Mutating a nanobody against the Clostridium regulator Xre

Target, the HTH-type transcriptional regulator Xre from Clostridium, or possibly one domain of it: MKQISLEIFAKRLKKLREDSGLSTRALGELIGTSNATISRYETGKRDPDLILVHNIAKHFNVTIEYLCGEDTDSDEESLIKMFSGLSEESKKDAIKYITYLSEKER

Starting nanobody: QVQLVESGGGLVQAGGSLRLSCAASGSTSSIRAMGWYRQAPGKERELVAAILRRSGRTYYADSVKGRFTISRDNAKNTVYLQMNSLKPEDTAVYYCAALAPGRETPYWGQGTQVTVSS

Here is the predicted structure of the unmutated complex.
């Protein structure tokens, strides 16, 4: 089993924070931790707590999987990736089933 | 609503093994991650191990690496913590946690006591 990548977590956290214009102090206040803790996460000096990682993901509207090393940040993006890897016959079957579910829920 | 039920705790001699189980029921499709926390008397609760539901990526605290293994059975909505080479320092109440996107706080189990005697 692959491990959660602390290196990827640090990079993605820093990018999300900086793209949002937040200081480490401001982010810490928003998610209930200190600026020192955020800084240590972003430099890989501290192992993240799973609850804190979850709340960071919620704040930035990304998935916990994305923060922890996955290539995609939504269920839709994950589904699209899986779908595009299917054979043409399997794509037709998947569309058929999704259509069925959509019609059934009406 | 998710309910978590832990089992497998107990008393064991140092060097021994235990396997904890945490079965999730209810609206389990929303769960993105599960893990084990522990809290010893007079100490803060600490994350021991975690596993992401989809990818199966794992995390272990340094104090348990090489001795503990987290695993999952997605068909049963259950995670396991295999604890080997147990030490008295591992004595704690172990709590299962499940994280879902619609909540700020995890779902928690009621905890299971693990006691390691010297």
């Amino acid at each position: 089993m692959k491990q959660i990548s602390l290196e990827i977590f640090a990079k993605r956290l820093k990018k999300l924070r900086e793209d949002s214009g937040l200081s480490t102090r401001a982010l810490g206040e928003l998610i209930g931790t200190s600026n020192a803790t955020i800084s240590r996460y972003e430099t890989g000096k501290r192992d993240p707590d799973l609850i804190l990682v979850h709340n960071i993901a919620k704040h930035f509207n990304v998935t916990i999987e994305y923060l922890c090393g996955e290539d995609t940040d939504s269920d839709e993006e994950s589904l699209i990736k899986m779908f595009s890897g299917l054979s043409e016959e399997s794509k037709k079957d998947a569309i058929k089933y999704i259509t069925y579910l959509s019609e059934k829920e009406r | 609503q998710v309910q978590l039920v832990e089992s497998g705790g107990g008393l064991v001699q140092a060097g021994g093994s235990l396997r904890l189980s945490c079965a999730a029921s209810g609206s389990t499709s929303s769960i993105r991650a599960m893990g084990w926390y522990r809290q010893a008397p007079g100490k803060e609760r600490e994350l021991v191990a975690a596993i992401l539901r989809r990818s199966g990526r794992t995390y272990y605290a340094d104090s348990v690496k090489g001795r503990f293994t987290i695993s999952r059975d997605n068909a049963k909505n259950t995670v396991y913590l295999q604890m080997n080479s147990l030490k008295p320092e591992d004595t704690a109440v172990y709590y299962c946690a499940a994280l879902a996107p619609g909540r700020e706080t995890p779902y928690w189990g009621q905890g299971t006591q693990v006691t390691v005697s010297s």

The site combines the target's N-terminal residues with a surface running from Asp47 to Asp75. It mixes nonpolar side chains, such as Ile4, Leu50 and Ile51, with acidic ones, such as Glu65 and Glu70. The nanobody meets it with all three CDR loops and part of its framework.

All structures and outcomes here are computed, with nothing measured in a lab. Numbering runs sequentially along each chain and follows no antibody scheme. Each step mutates the nanobody and is compared with the current lead, the best design up to that point.

What does A100Q do in CDR3?

Prediction: The calculation is indifferent, and the starting design remains the lead. Both alanine and glutamine hydrogen-bond to the target's His54 through their backbone. The longer side chain finds no new partner, which probably explains the tie.

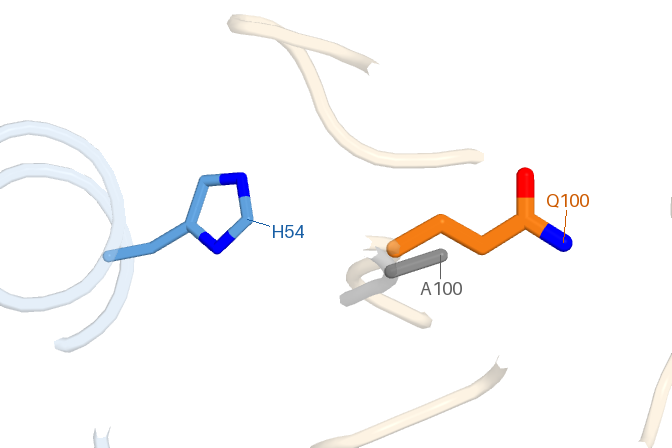
A100Q beside the target's His54, with the old side chain in gray, the new one in orange and target residues in blue. Here and below, any dashes link polar atoms that lie close in one sampled model; a bond that most other predictions lack is treated as absent in the text.

How does Y59W fare in CDR2?

Prediction: It is favored by the calculation and enters the current lead. Tyr59 rests against the target's Asp47 and hydrogen-bonds to it. Trp59 gives up that bond but keeps the contact and also reaches the target's Ile4. The larger ring plausibly buries more nonpolar surface. Elsewhere, the nanobody's Arg57 no longer sits close to the target's similarly positive Lys2.

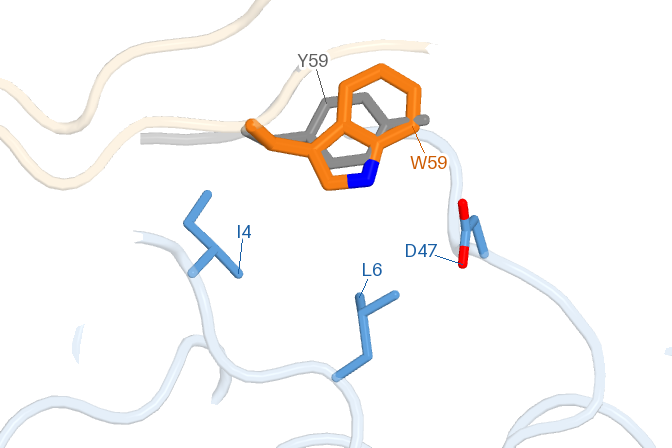
Y59W with the target's Ile4, Leu6 and Asp47.

What happens with G56T, also in CDR2?

Prediction: The calculation disfavors it. Gly56 only grazes the target's Lys2, and threonine does little more, brushing Met1 as well. Meanwhile the nanobody's Leu52 loses contact with the target's Ile4, and its Pro101 loses a backbone hydrogen bond to Lys58. Glycine may allow a loop shape that a branched residue resists.

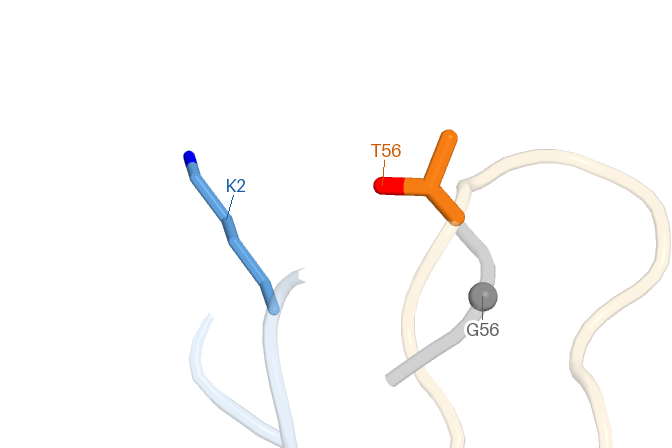
G56T with the target's Lys2.

What comes of A33Y in CDR1?

Prediction: This mutation is strongly disfavored. Ala33 lies against the target's Leu50, whereas with tyrosine the model cannot place the nanobody reliably, so there are no new contacts to interpret. A likely reason is that the ring is too large for the space.

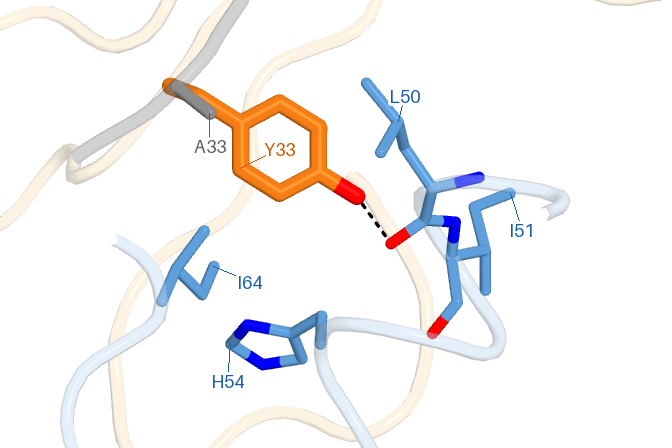
A33Y with the target's Leu50, Ile51, His54 and Ile64.

What is the effect of G102A in CDR3?

Prediction: The calculation favors it, so the current lead now carries Y59W/G102A. Glycine and alanine both make only glancing contact with the target's Lys58, so direct contacts do not explain the gain. The nanobody's Ala100 recovers a backbone hydrogen bond to the target's His54 that was lost with Y59W, hinting that the less flexible alanine steadies the loop.

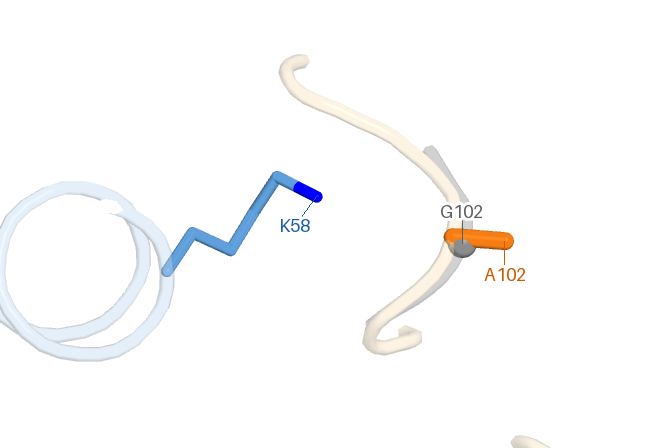
G102A with the target's Lys58.

How does R32K play out in CDR1?

Prediction: It is disfavored, and Arg32 stays. Arginine forms a salt bridge with the target's Glu65, while the shorter lysine keeps the charge but merely skims Ile64 and Asp75. The nanobody's Ser55 and Thr58 also lose hydrogen bonds to the target's Glu70 and Lys2, so the cost may lie partly in a shifted CDR2.

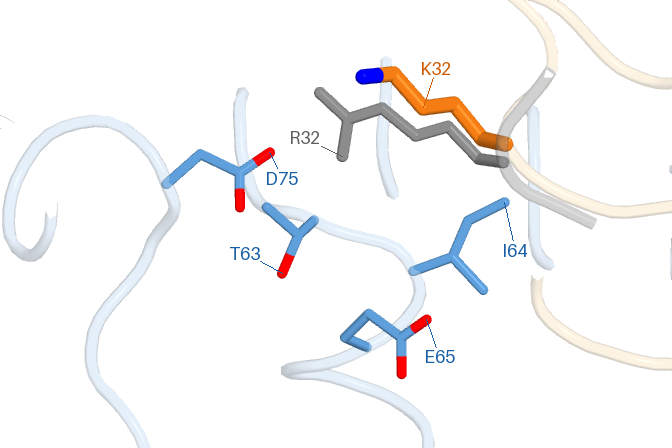
R32K with the target's Thr63, Ile64, Glu65 and Asp75.

What follows from S55Y in CDR2?

Prediction: The calculation prefers the current lead. Ser55 hydrogen-bonds to the target's Glu70. Tyrosine bonds to it through the backbone instead and spreads over Glu70, Asp73 and Ser74. However, the nanobody's Leu52 comes away from the target's Glu65, and its Leu99 from Ile51. Extra contact at this polar edge seems not to repay the disturbance elsewhere.

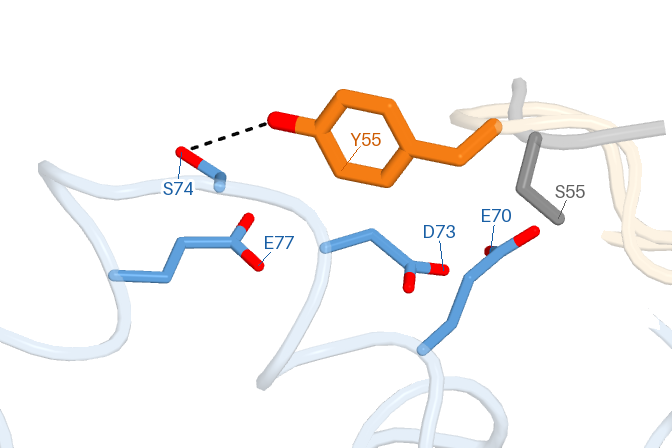
S55Y with the target's Glu70, Asp73, Ser74 and Glu77.

Where does G35S, at the end of CDR1, leave the design?

Prediction: The mutation is disfavored and is dropped. Either residue makes only faint contact with the target's Leu50. With serine, though, the nanobody's Ala33 leaves Leu50, and its Tyr37 loses both its packing and its hydrogen bond with the target's Asp49. Even a small polar side chain may unsettle the fit here.

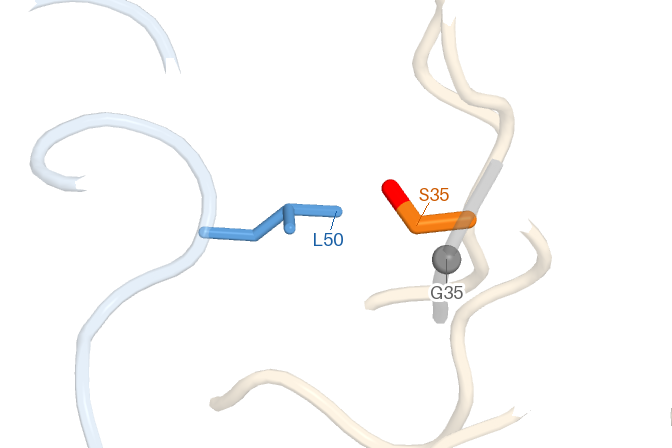
G35S with the target's Leu50.

What does A33D do in CDR1?

Prediction: The calculation disfavors it by a wide margin. Alanine's contact with the target's Leu50 disappears, and the aspartate ends up near the target's Glu65, where the negative charges should repel. The nanobody's Leu52 also loses the target's Ile4 and Cys68. Together with A33Y, this suggests that position 33 suits a small, uncharged residue.

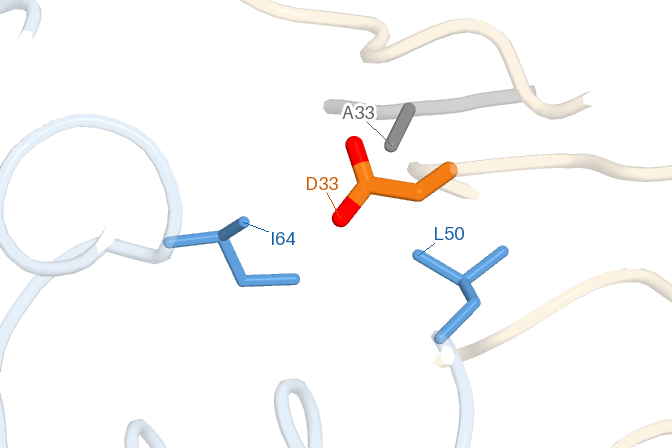
A33D with the target's Leu50 and Ile64.

How does R57I fare in CDR2?

Prediction: It is strongly favored, making the current lead Y59W/G102A/R57I. Arg57 lies along the target's Lys2, Gln3 and Glu70 and hydrogen-bonds to the backbone of Gln3. Isoleucine gives up Gln3, keeps the others and adds Ile4.

Its neighbors adjust too. The nanobody's Trp59 leaves the target's Asp47 and hydrogen-bonds to the backbone of Pro48, while its Leu52 trades Ile4 for Ile64. A compact nonpolar side chain appears to suit Ile4 and let CDR2 settle more snugly.

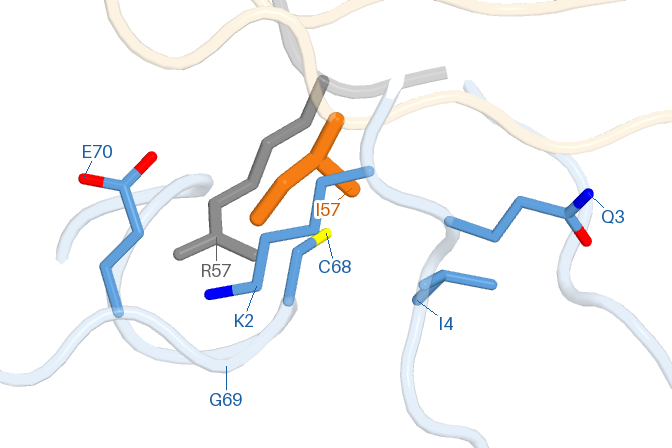
R57I with the target's Lys2, Gln3, Ile4, Cys68, Gly69 and Glu70.

What happens with E104D in CDR3?

Prediction: The calculation is neutral, and Glu104 is kept. Glutamate sits at the fringe of the target's His54, Asn55 and Lys58, whereas aspartate forms a salt bridge with Lys58. Such a pair may add little if water competes for both charges.

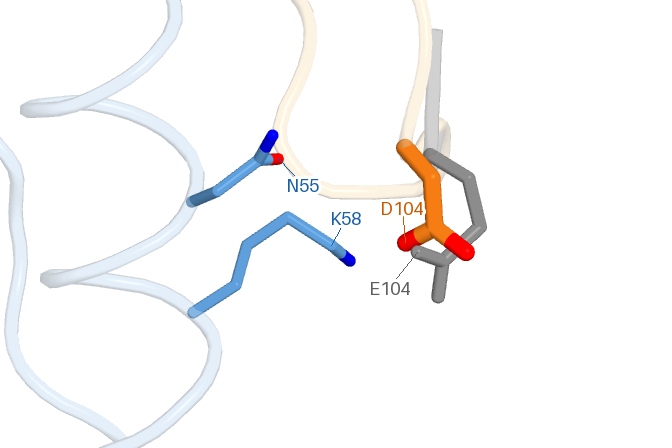
E104D with the target's Asn55 and Lys58.

What comes of I57D in CDR2?

Prediction: This step is heavily disfavored. Of isoleucine's partners on the target, Lys2, Ile4 and Glu70, aspartate packs only against Lys2, and it brings a negative charge near Glu70. The nanobody's Ser55 loses its hold on Glu70, and its Trp59 loses the bond to Pro48. Repulsion and lost nonpolar contact probably both contribute.

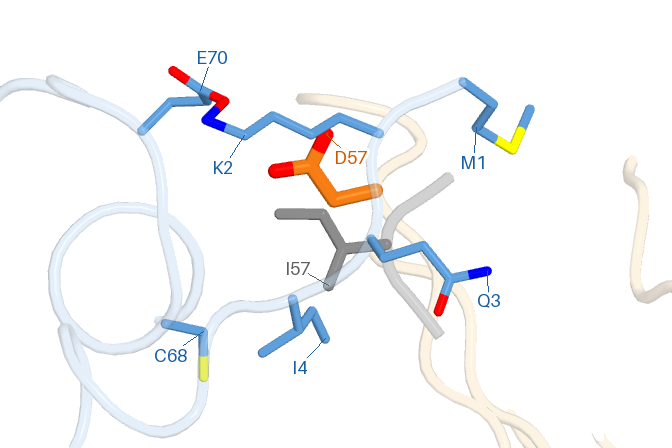
I57D with the target's Met1, Lys2, Gln3, Ile4, Cys68 and Glu70.

What is the effect of L52I in CDR2?

Prediction: It is neither favored nor disfavored, so the nanobody keeps Leu52. Both isomers nestle against the target's Ile64, Glu65 and Cys68. This spot apparently accepts either branching pattern in a nonpolar side chain of that size.

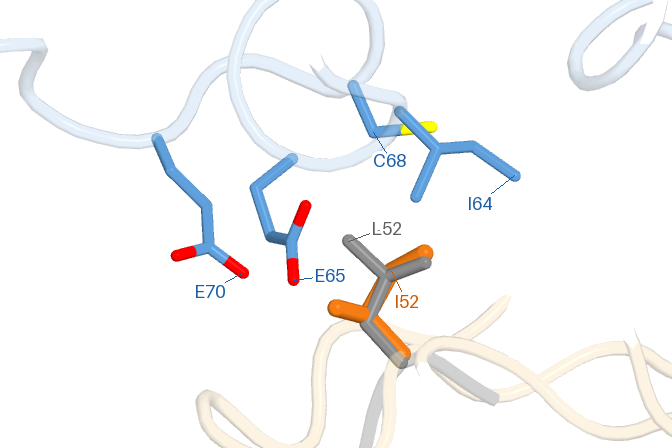
L52I with the target's Ile64, Glu65, Cys68 and Glu70.

How does R32K play out now that the current lead has Ile57?

Prediction: This time the calculation finds no real difference, and the lead is unchanged. The salt bridge to the target's Glu65 is again lost, with lysine only grazing Ile64 and Glu65. The nanobody's Arg54 and Ser55 gain backbone hydrogen bonds to Glu65, which may compensate, although Ser55 loses its bond to Glu70. The same mutation can fare differently as the design around it changes.

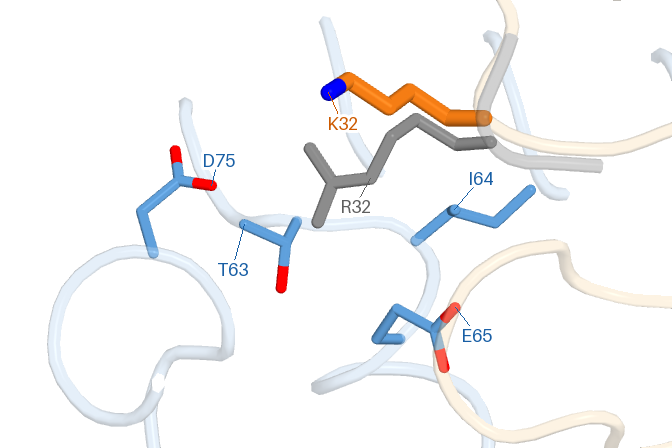
R32K with the target's Thr63, Ile64, Glu65 and Asp75.

What follows from W59Y, a return to the starting residue?

Prediction: The calculation strongly disfavors it. In the current lead, Trp59 covers the target's Ile4, Pro48, Leu50 and Cys68 and hydrogen-bonds to the Pro48 backbone. Tyrosine keeps Ile4 but otherwise turns to Asp47, hydrogen-bonding there as it did originally. The nanobody's Tyr37 also loses some of its grip on the target's Asp49 and Ile51. Tryptophan's broader ring seems to fill this nonpolar patch much better.

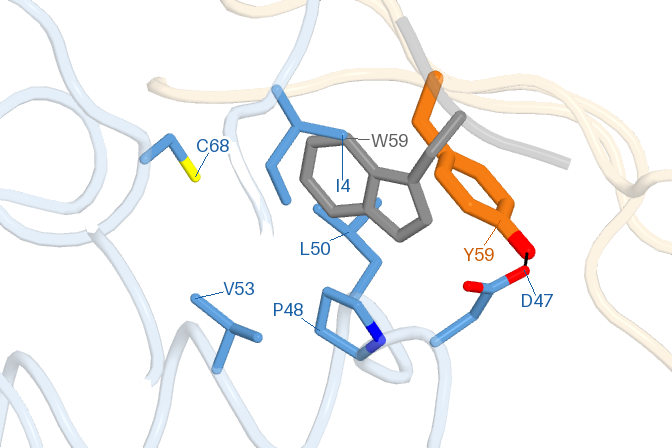
W59Y with the target's Ile4, Asp47, Pro48, Leu50, Val53 and Cys68.

What does I57W do in CDR2?

Prediction: It is disfavored by a large margin. Tryptophan keeps isoleucine's contacts with the target's Lys2, Ile4 and Glu70 and extends to Gln3, Glu65, Cys68 and Gly69. Yet the nanobody's Leu52 loses Cys68, its Arg32 loses the salt bridge to Glu65, and its Ser55 switches from Glu70 to Glu65. The bulky ring probably gains its contacts by displacing its neighbors.

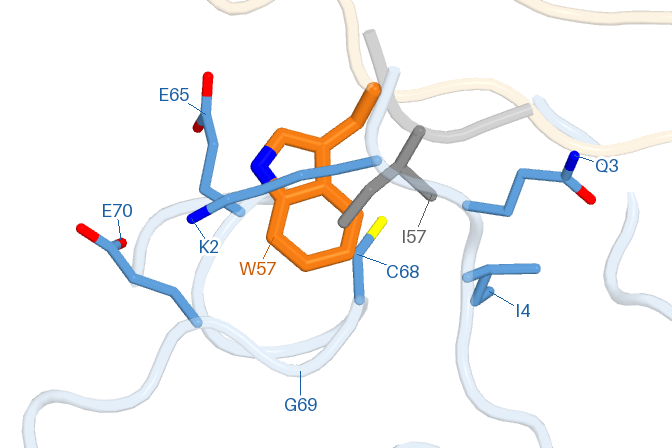
I57W with the target's Lys2, Gln3, Ile4, Glu65, Cys68, Gly69 and Glu70.

How does R32Y fare in CDR1?

Prediction: The calculation rates it level with the current lead, which keeps Arg32. Tyrosine gives up the salt bridge to the target's Glu65, instead leaning on His54 and Ile64 and hydrogen-bonding to His54. As with lysine in this background, the nanobody's Arg54 and Ser55 gain backbone bonds to Glu65. The salt bridge seems replaceable here.

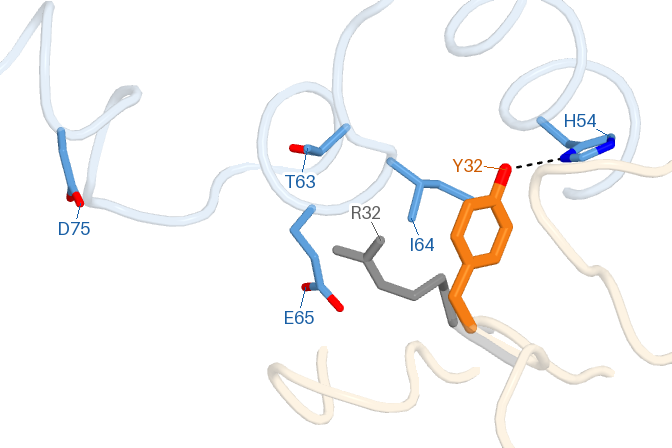
R32Y with the target's His54, Thr63, Ile64, Glu65 and Asp75.

The best design overall is R57I/Y59W/G102A, which the calculation strongly favors over the start and models with a confident interface.

Its sequence: QVQLVESGGGLVQAGGSLRLSCAASGSTSSIRAMGWYRQAPGKERELVAAILRRSGITWYADSVKGRFTISRDNAKNTVYLQMNSLKPEDTAVYYCAALAPARETPYWGQGTQVTVSS

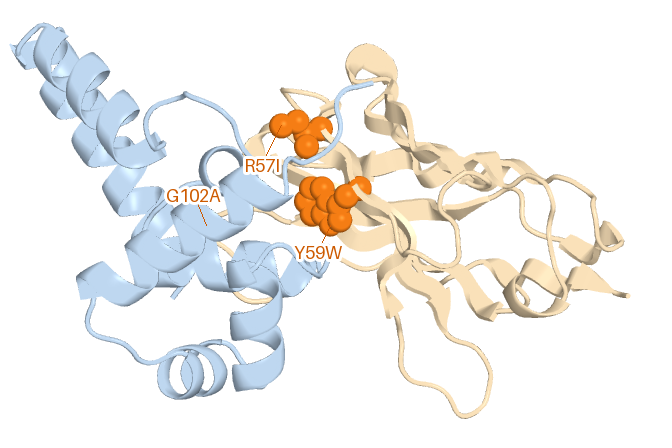
The whole final complex, with the target in pale blue, the nanobody in pale orange and the side chains that differ from the start as orange spheres.

So what does this target want from a binder? The predictions favor well-fitted nonpolar contact from CDR2. That means tryptophan at 59 over the target's Ile4, Pro48, Leu50 and Cys68, a compact isoleucine at 57 beside Ile4, and leucine or isoleucine at 52 against Ile64 and Cys68. Several nanobody residues that were never varied complete the modelled interface: Thr58 pairs with the target's N-terminal backbone, while Tyr37, Leu47, Ala50, Leu99, Pro106 and Trp108 cover the target's Asp49 to Ile51.

The predictions also favor keeping the nanobody's Ala33, Gly35, Ser55 and Gly56 small, and prefer alanine to glycine at 102. Positions 100 and 104 tolerate the substitutions tried, and position 32 accepts arginine, lysine or tyrosine once Ile57 is present. They argue against aspartate at 33 or 57, near the target's Glu65 and Glu70, and against bulky rings at 33, 55 or 57, even where a ring touches more of the target.